Fv binder against bacterial 3-hydroxyacyl-[acyl-carrier-protein] dehydratase: substitutions and their effect at the interface

The target is 3-hydroxyacyl-[acyl-carrier-protein] dehydratase from Bacteria, and the binder is an antibody Fv with a heavy and a light chain.

Target sequence: MITLDIKQIKEIIPQRDPMLFVDEIIVEEPGKRVVGIKYITIKESFFQGHFPGEPIMPGTLIIEAMAQASTFLFYEPEKKFQKLNFYLGIVKDARFLSPVVPECTLKITAEALRLTEESAYVKAKAAIEDKKVCEAELVFVRRKG

Starting design, each chain numbered sequentially from its own first residue: VH: QVQLQHSGGGLEQPGGSLRISCAASGFSVSANNMSWVRQAPGKGLQWVSTIRGFSGSTHYADSVRGRFTVSRDTSKNMVYLQMNSLRVEDTALYYCVKNLGTSYFWGQGTLVTVSS VL: DIQMTQSPATLSVSPGETVTLSCRASQSVDKYLAWYRHKAGQAPMILVSGYGTRASGAPARFSGSGYGTEFTLTITSLQSEDFAVYYCLQNYDSLWTFGQGTKVEVK

The structures here are computed, and so is every change in binding: these are predictions, and nothing has been measured.

The starting design is the first reference, and the first mutant carries light-chain Y32F, in CDR-L1. Scored light-chain Y32F. Verdict: a predicted loss, plain in size, so the reference stays as it is. In the reference, light-chain Tyr32 packs against target Ile6 and hydrogen-bonds to target Asp23. Phe32 keeps the packing on Ile6 but has no hydroxyl, and the hydrogen bond is gone. The likely reason for the drop is that lost polar contact, since the aromatic ring still does its job against the isoleucine.

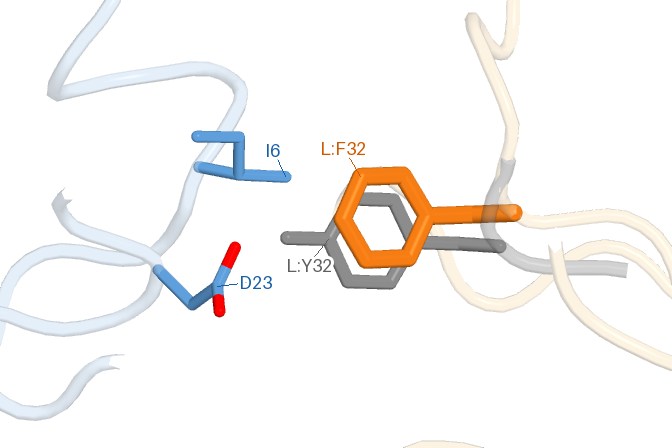
Light-chain Y32F, with the old side chain in gray, the new one in orange and target residues Ile6 and Asp23 in blue. Here and below, any dashes link polar atoms that lie close in one sampled model; the discussion ignores those that don't recur across predictions.

Next comes heavy-chain S57R, in CDR-H2. For the binder in complex with the target, this substitution is predicted to be an affinity-reducing change, again a plain one, and it is not carried forward. Heavy-chain Ser57 makes only a marginal contact with target Thr3, which sits on a strand. The model cannot place Arg57 with any confidence, so there is no new contact to read. Arginine is much longer than serine and charged, and my inference is that this spot next to a small threonine gives it little to work with.

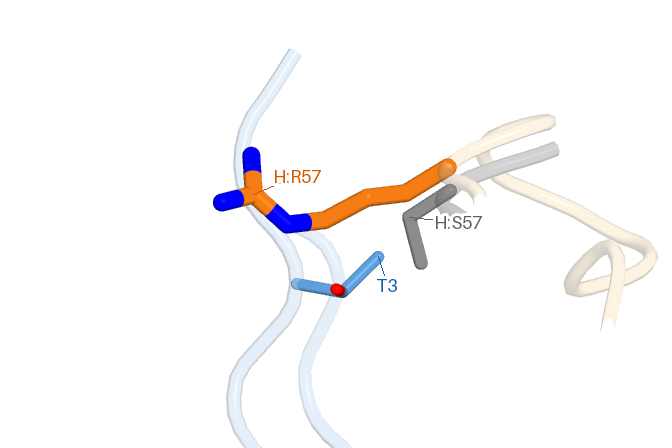
Heavy-chain S57R, shown beside target residue Thr3.

The next mutant has heavy-chain A31R, in CDR-H1. This variant of the binder is predicted to gain affinity, by a plain margin, and it becomes the new reference. Heavy-chain Ala31 has no lasting contact with the target. Arg31 packs against target Glu129 and forms a salt bridge with target Asp130, both in a loop. A positive side chain facing two acidic residues is a sensible match, and that is probably where the gain comes from. There are side effects as well: light-chain Tyr51 now packs on target Asp17, while heavy-chain Leu100 no longer packs on target Tyr39.

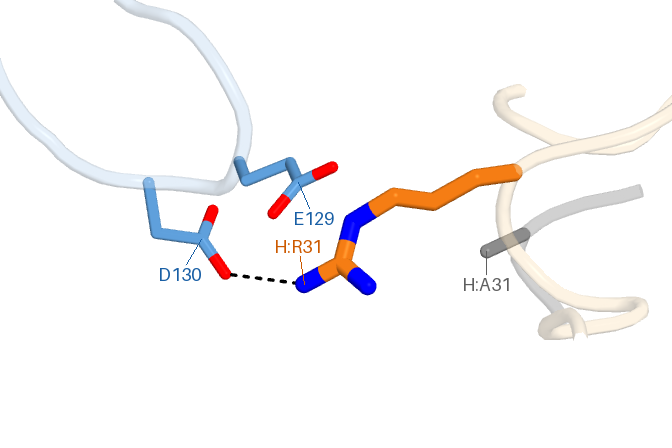
Heavy-chain A31R, shown with target residues Glu129 and Asp130.

Heavy-chain N33V is also in CDR-H1, two positions along. Set against the reference, this mutant is predicted to be a much weaker binder of the target, and the substitution is dropped. Heavy-chain Asn33 only grazes target Glu24 and Tyr39, so the contacts alone would not suggest so large a fall. Val33 has no reliable placement in the model. One plausible reason is polarity: valine cannot hydrogen-bond through its side chain, and here it is set near a charged glutamate.

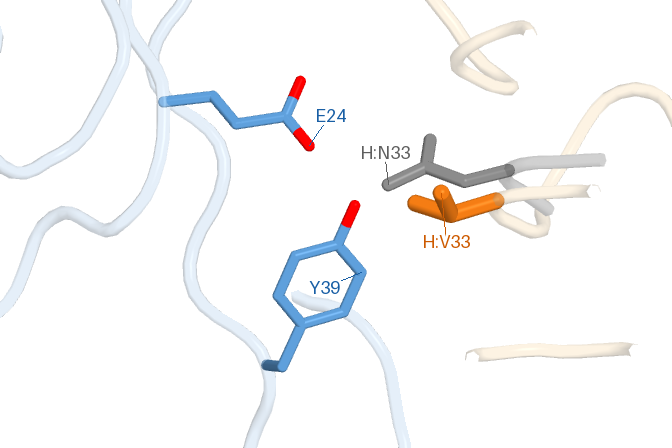
Heavy-chain N33V, shown with target residues Glu24 and Tyr39.

Now back to position 57 in CDR-H2, this time with heavy-chain S57A. Scored heavy-chain S57A. Verdict: a predicted gain, plain in size, and the reference now carries it alongside Arg31. The local contacts do not explain this. In the reference Ser57 packs on target Thr3, and Ala57 touches it only lightly. The improvements show up elsewhere: heavy-chain Leu100 packs on target Tyr39 and Thr105, and light-chain Tyr32 hydrogen-bonds to target Asp23 again, though light-chain Tyr51 loses its packing on Asp17. Whether the smaller side chain causes those shifts is not something the model settles.

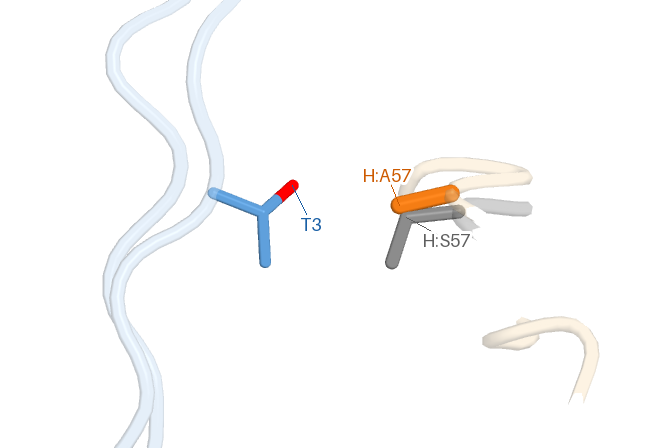
Heavy-chain S57A, shown beside target residue Thr3.

The next mutant combines two substitutions, heavy-chain N33H in CDR-H1 and light-chain S94P in CDR-L3. For the binder in complex with the target, the pair is predicted to be a strongly affinity-reducing change, and neither is kept. Heavy-chain Asn33 just brushes target Tyr39 in the reference, and His33 has no dependable position. Light-chain Ser94 has more to lose: it hydrogen-bonds to target Asp5 through both its backbone and its side chain, and Pro94 is not confidently placed at all. Proline has no hydroxyl, so the side-chain bond cannot be remade. That may be a large part of the fall, but with both changes made together the blame cannot be divided.

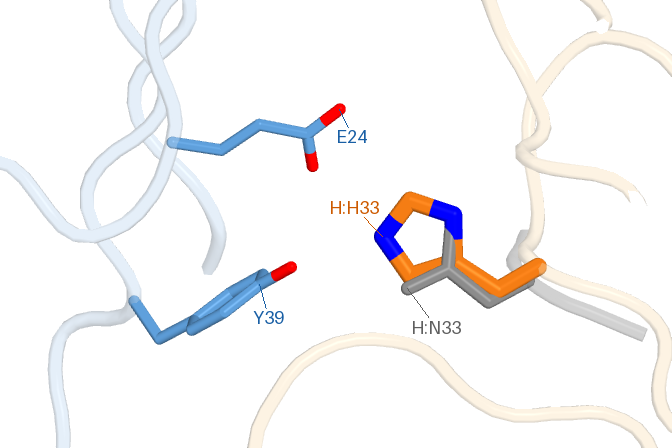
Heavy-chain N33H, laid onto the earlier design's pose, with target residues Glu24 and Tyr39.

Heavy-chain S55F, in CDR-H2, is a single substitution. This variant of the binder is predicted to lose a great deal of affinity, and the reference is unchanged. Heavy-chain Ser55 packs on target Ile26, a strand residue. On paper a phenylalanine next to an isoleucine looks attractive, but the model finds no trustworthy position for Phe55. The likeliest reason is size: the serine already sits against the target, and a large ring may not fit in its place.

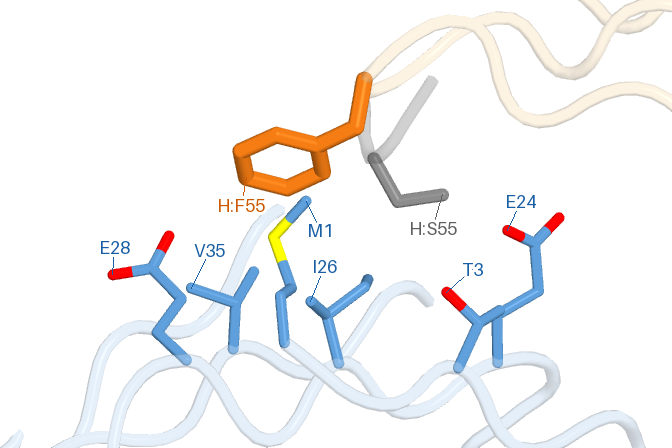
Heavy-chain S55F, shown with target residues Met1, Thr3, Glu24, Ile26, Glu28 and Val35.

The following mutant carries heavy-chain T102V in CDR-H3 and light-chain Y32I in CDR-L1. Set against the reference, it is predicted to be a far weaker binder of the target, and both substitutions are discarded. Heavy-chain Thr102 hydrogen-bonds to target Glu103, whereas Val102 only skims target Tyr39. Light-chain Tyr32 packs on target Ile6 and hydrogen-bonds to Asp23, and Ile32 keeps no steady contact with the target. Both changes swap a hydroxyl for a purely greasy side chain, which fits the loss of two hydrogen bonds. Light-chain Y32F, tested alone earlier, costs less, but the design around it was different, so the share due to each change remains open.

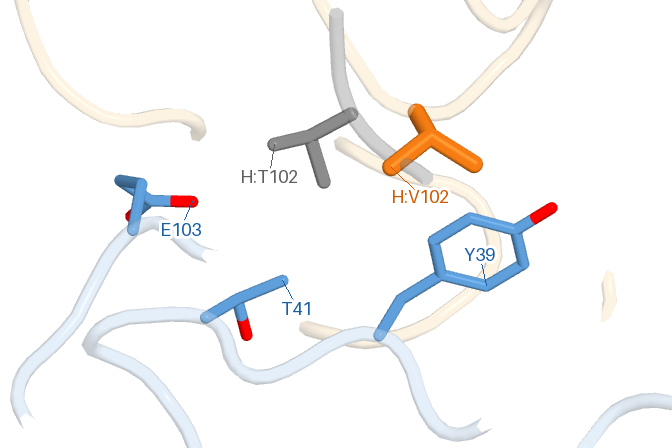
Heavy-chain T102V, shown with target residues Tyr39, Thr41 and Glu103.

Light-chain Y51G, in CDR-L2, removes a whole side chain. Scored light-chain Y51G. Verdict: predicted to be neutral, and the reference keeps its tyrosine. Light-chain Tyr51 packs on target Lys43, and Gly51, with no side chain to offer, has no steady contact. Heavy-chain Leu100 also stops packing on Tyr39 and Thr105, while light-chain Gln27 gains a hydrogen bond to target Lys7. The contact list looks poorer overall, so it does not really explain why the prediction holds level. The tyrosine's packing on Lys43 may simply be worth little here.

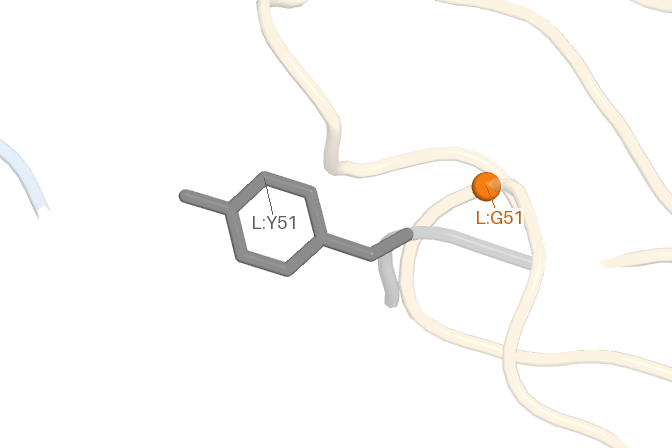
Light-chain Y51G, with the old binder laid onto the new pose and no target residue close enough to be drawn.

Heavy-chain R31Y revisits CDR-H1, where the reference has arginine. For the binder in complex with the target, this is predicted to be an affinity-neutral change, and Arg31 stays. In the reference, heavy-chain Arg31 forms a salt bridge with target Asp130. Tyr31 replaces that with a hydrogen bond to the same aspartate and packs on target Glu129. Heavy-chain Ala57 also packs on target Thr3. It seems that this acidic loop can be met either by a positive charge or by an aromatic residue with a hydroxyl.

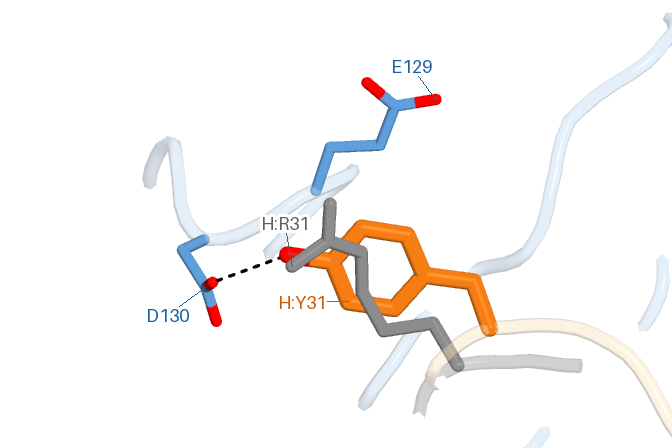
Heavy-chain R31Y, shown with target residues Glu129 and Asp130.

Light-chain D93K, in CDR-L3, reverses a charge. This variant of the binder is predicted to lose affinity, plainly though not drastically, and it is not adopted. Light-chain Asp93 packs on target Lys7, and Lys93 packs on the same residue, so the contact by itself looks unchanged. What differs is the charge: an acid beside a lysine becomes a lysine beside a lysine, and repulsion is the probable cost. Heavy-chain Leu100 also loses its packing on Thr105, and light-chain Tyr32 its hydrogen bond to Asp23.

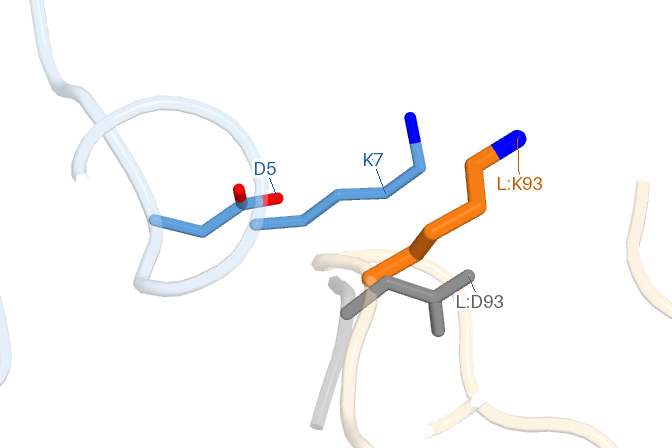
Light-chain D93K, shown with target residues Asp5 and Lys7.

Two neighbours in CDR-H2 change together in the next mutant, heavy-chain F54Y and S55Y. Set against the reference, it is predicted to be a much weaker binder of the target, and the reference stands. Heavy-chain Phe54 packs on target Ile37 and Lys107, and Ser55 on Ile26. Neither new tyrosine is placed with confidence, so both sets of contacts drop out. Tyr55 brings the same bulk problem suspected for S55F, which is an obvious candidate for the loss, but what F54Y does by itself cannot be told from this pair.

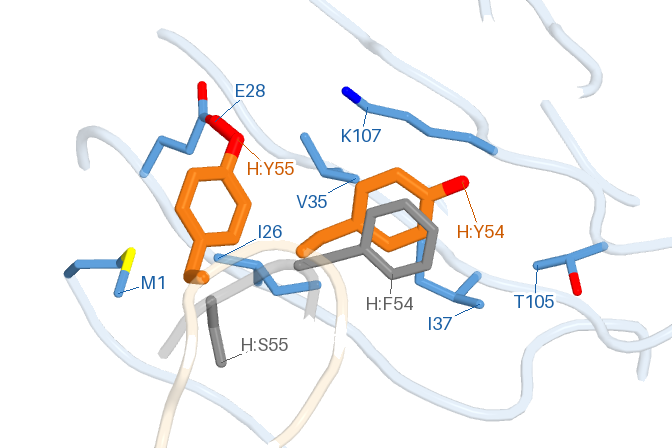
Heavy-chain F54Y and S55Y, shown with target residues Met1, Ile26, Glu28, Val35, Ile37, Thr105 and Lys107.

The next pair is on the light chain, K31F in CDR-L1 and T53V in CDR-L2. Scored light-chain K31F with T53V. Verdict: a large predicted loss, and neither goes forward. Light-chain Lys31 forms a salt bridge with target Glu44, although it also sits near the like-charged target Lys38. Phe31 merely grazes target Asp17. Light-chain Thr53 packs on target Lys43, and so does Val53. Phenylalanine cannot replace a salt bridge, which points towards position 31, but the two were never separated. Heavy-chain Leu100 loses its packing on Thr105 too.

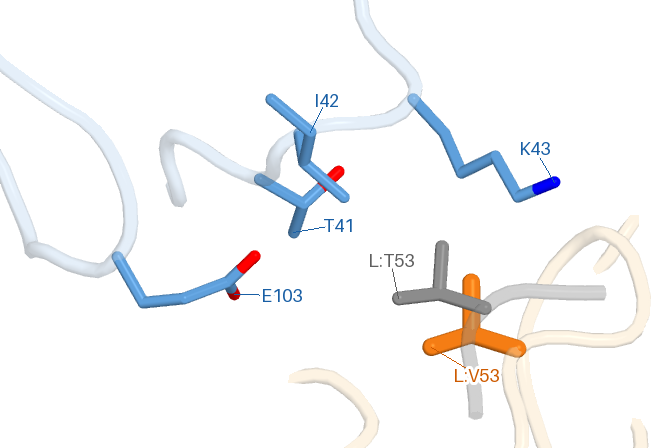
Light-chain T53V, shown with target residues Thr41, Ile42, Lys43 and Glu103.

Another pair spans both chains, heavy-chain L100R in CDR-H3 and light-chain T53D in CDR-L2. For the binder in complex with the target, this is predicted to be a strongly affinity-enhancing change, and the mutant replaces the reference. Heavy-chain Leu100 packs on target Tyr39 and Thr105. Arg100 still packs on Tyr39 and adds a salt bridge with target Glu103, a hydrogen bond to the backbone of Cys104 and another to Thr105. Light-chain Asp53 packs on Lys43 much as Thr53 does, now with an opposite charge beside the lysine. The richer set of new contacts belongs to Arg100, but the gain was only seen with both in place. Light-chain Tyr32 loses its hydrogen bond to Asp23 along the way.

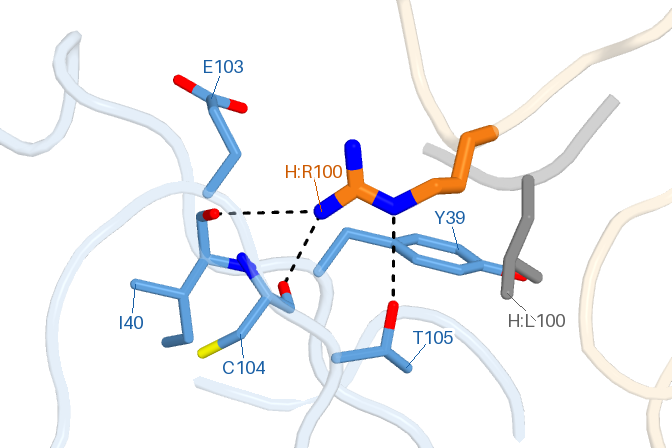
Heavy-chain L100R, shown with target residues Tyr39, Ile40, Glu103, Cys104 and Thr105.

That mutant is the best design overall, and it is predicted to bind far better than the starting design. It carries heavy-chain A31R, S57A and L100R and light-chain T53D.

Final design: VH: QVQLQHSGGGLEQPGGSLRISCAASGFSVSRNNMSWVRQAPGKGLQWVSTIRGFSGATHYADSVRGRFTVSRDTSKNMVYLQMNSLRVEDTALYYCVKNRGTSYFWGQGTLVTVSS VL: DIQMTQSPATLSVSPGETVTLSCRASQSVDKYLAWYRHKAGQAPMILVSGYGDRASGAPARFSGSGYGTEFTLTITSLQSEDFAVYYCLQNYDSLWTFGQGTKVEVK

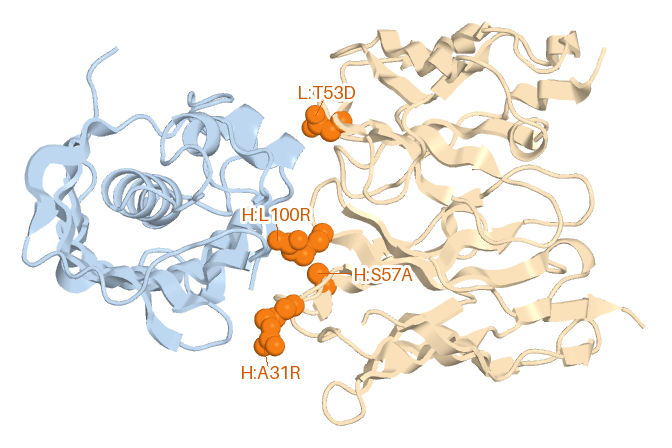
The whole final complex, with the target in pale blue, the binder in pale orange and the side chains that differ from the start as orange spheres.

So what does this target want from a binder, as far as the predictions go? They favor matching its charges. On the heavy-chain side the target is acidic: Arg52 pairs with Glu24, Arg100 with Glu103, and position 31 faces Glu129 and Asp130, where arginine is predicted to beat alanine and tyrosine does about as well. On the light-chain side, target lysines call for acids or neutral polar groups: Asp30 pairs with Lys10, Asp93 sits on Lys7 and is predicted to be better than lysine there, and Asp53 lies against Lys43, though its own share of the gain is unknown.

The greasy contacts are few and particular. Heavy-chain Phe54 covers Ile37, Thr105 and Lys107, and light-chain Tyr92 covers Ile6, Lys7 and Lys10. Light-chain position 32 favors tyrosine over phenylalanine, and isoleucine looks poor there, with the caveat that it was tried only alongside T102V.

Small side chains are favored at heavy-chain 55, where phenylalanine fails alone and tyrosine fails in a pair, and at 57, where alanine is predicted to beat serine and arginine falls behind. Keep asparagine at heavy-chain 33, which hydrogen-bonds to Glu24 in the final model: valine is predicted to be much worse, and histidine did badly in company with S94P. Light-chain Ser94, with its two hydrogen bonds to Asp5, is best left alone on the same evidence. Light-chain Tyr51 looked dispensable in an earlier reference, but it contacts Asp17 in the final design, where its removal has not been tried.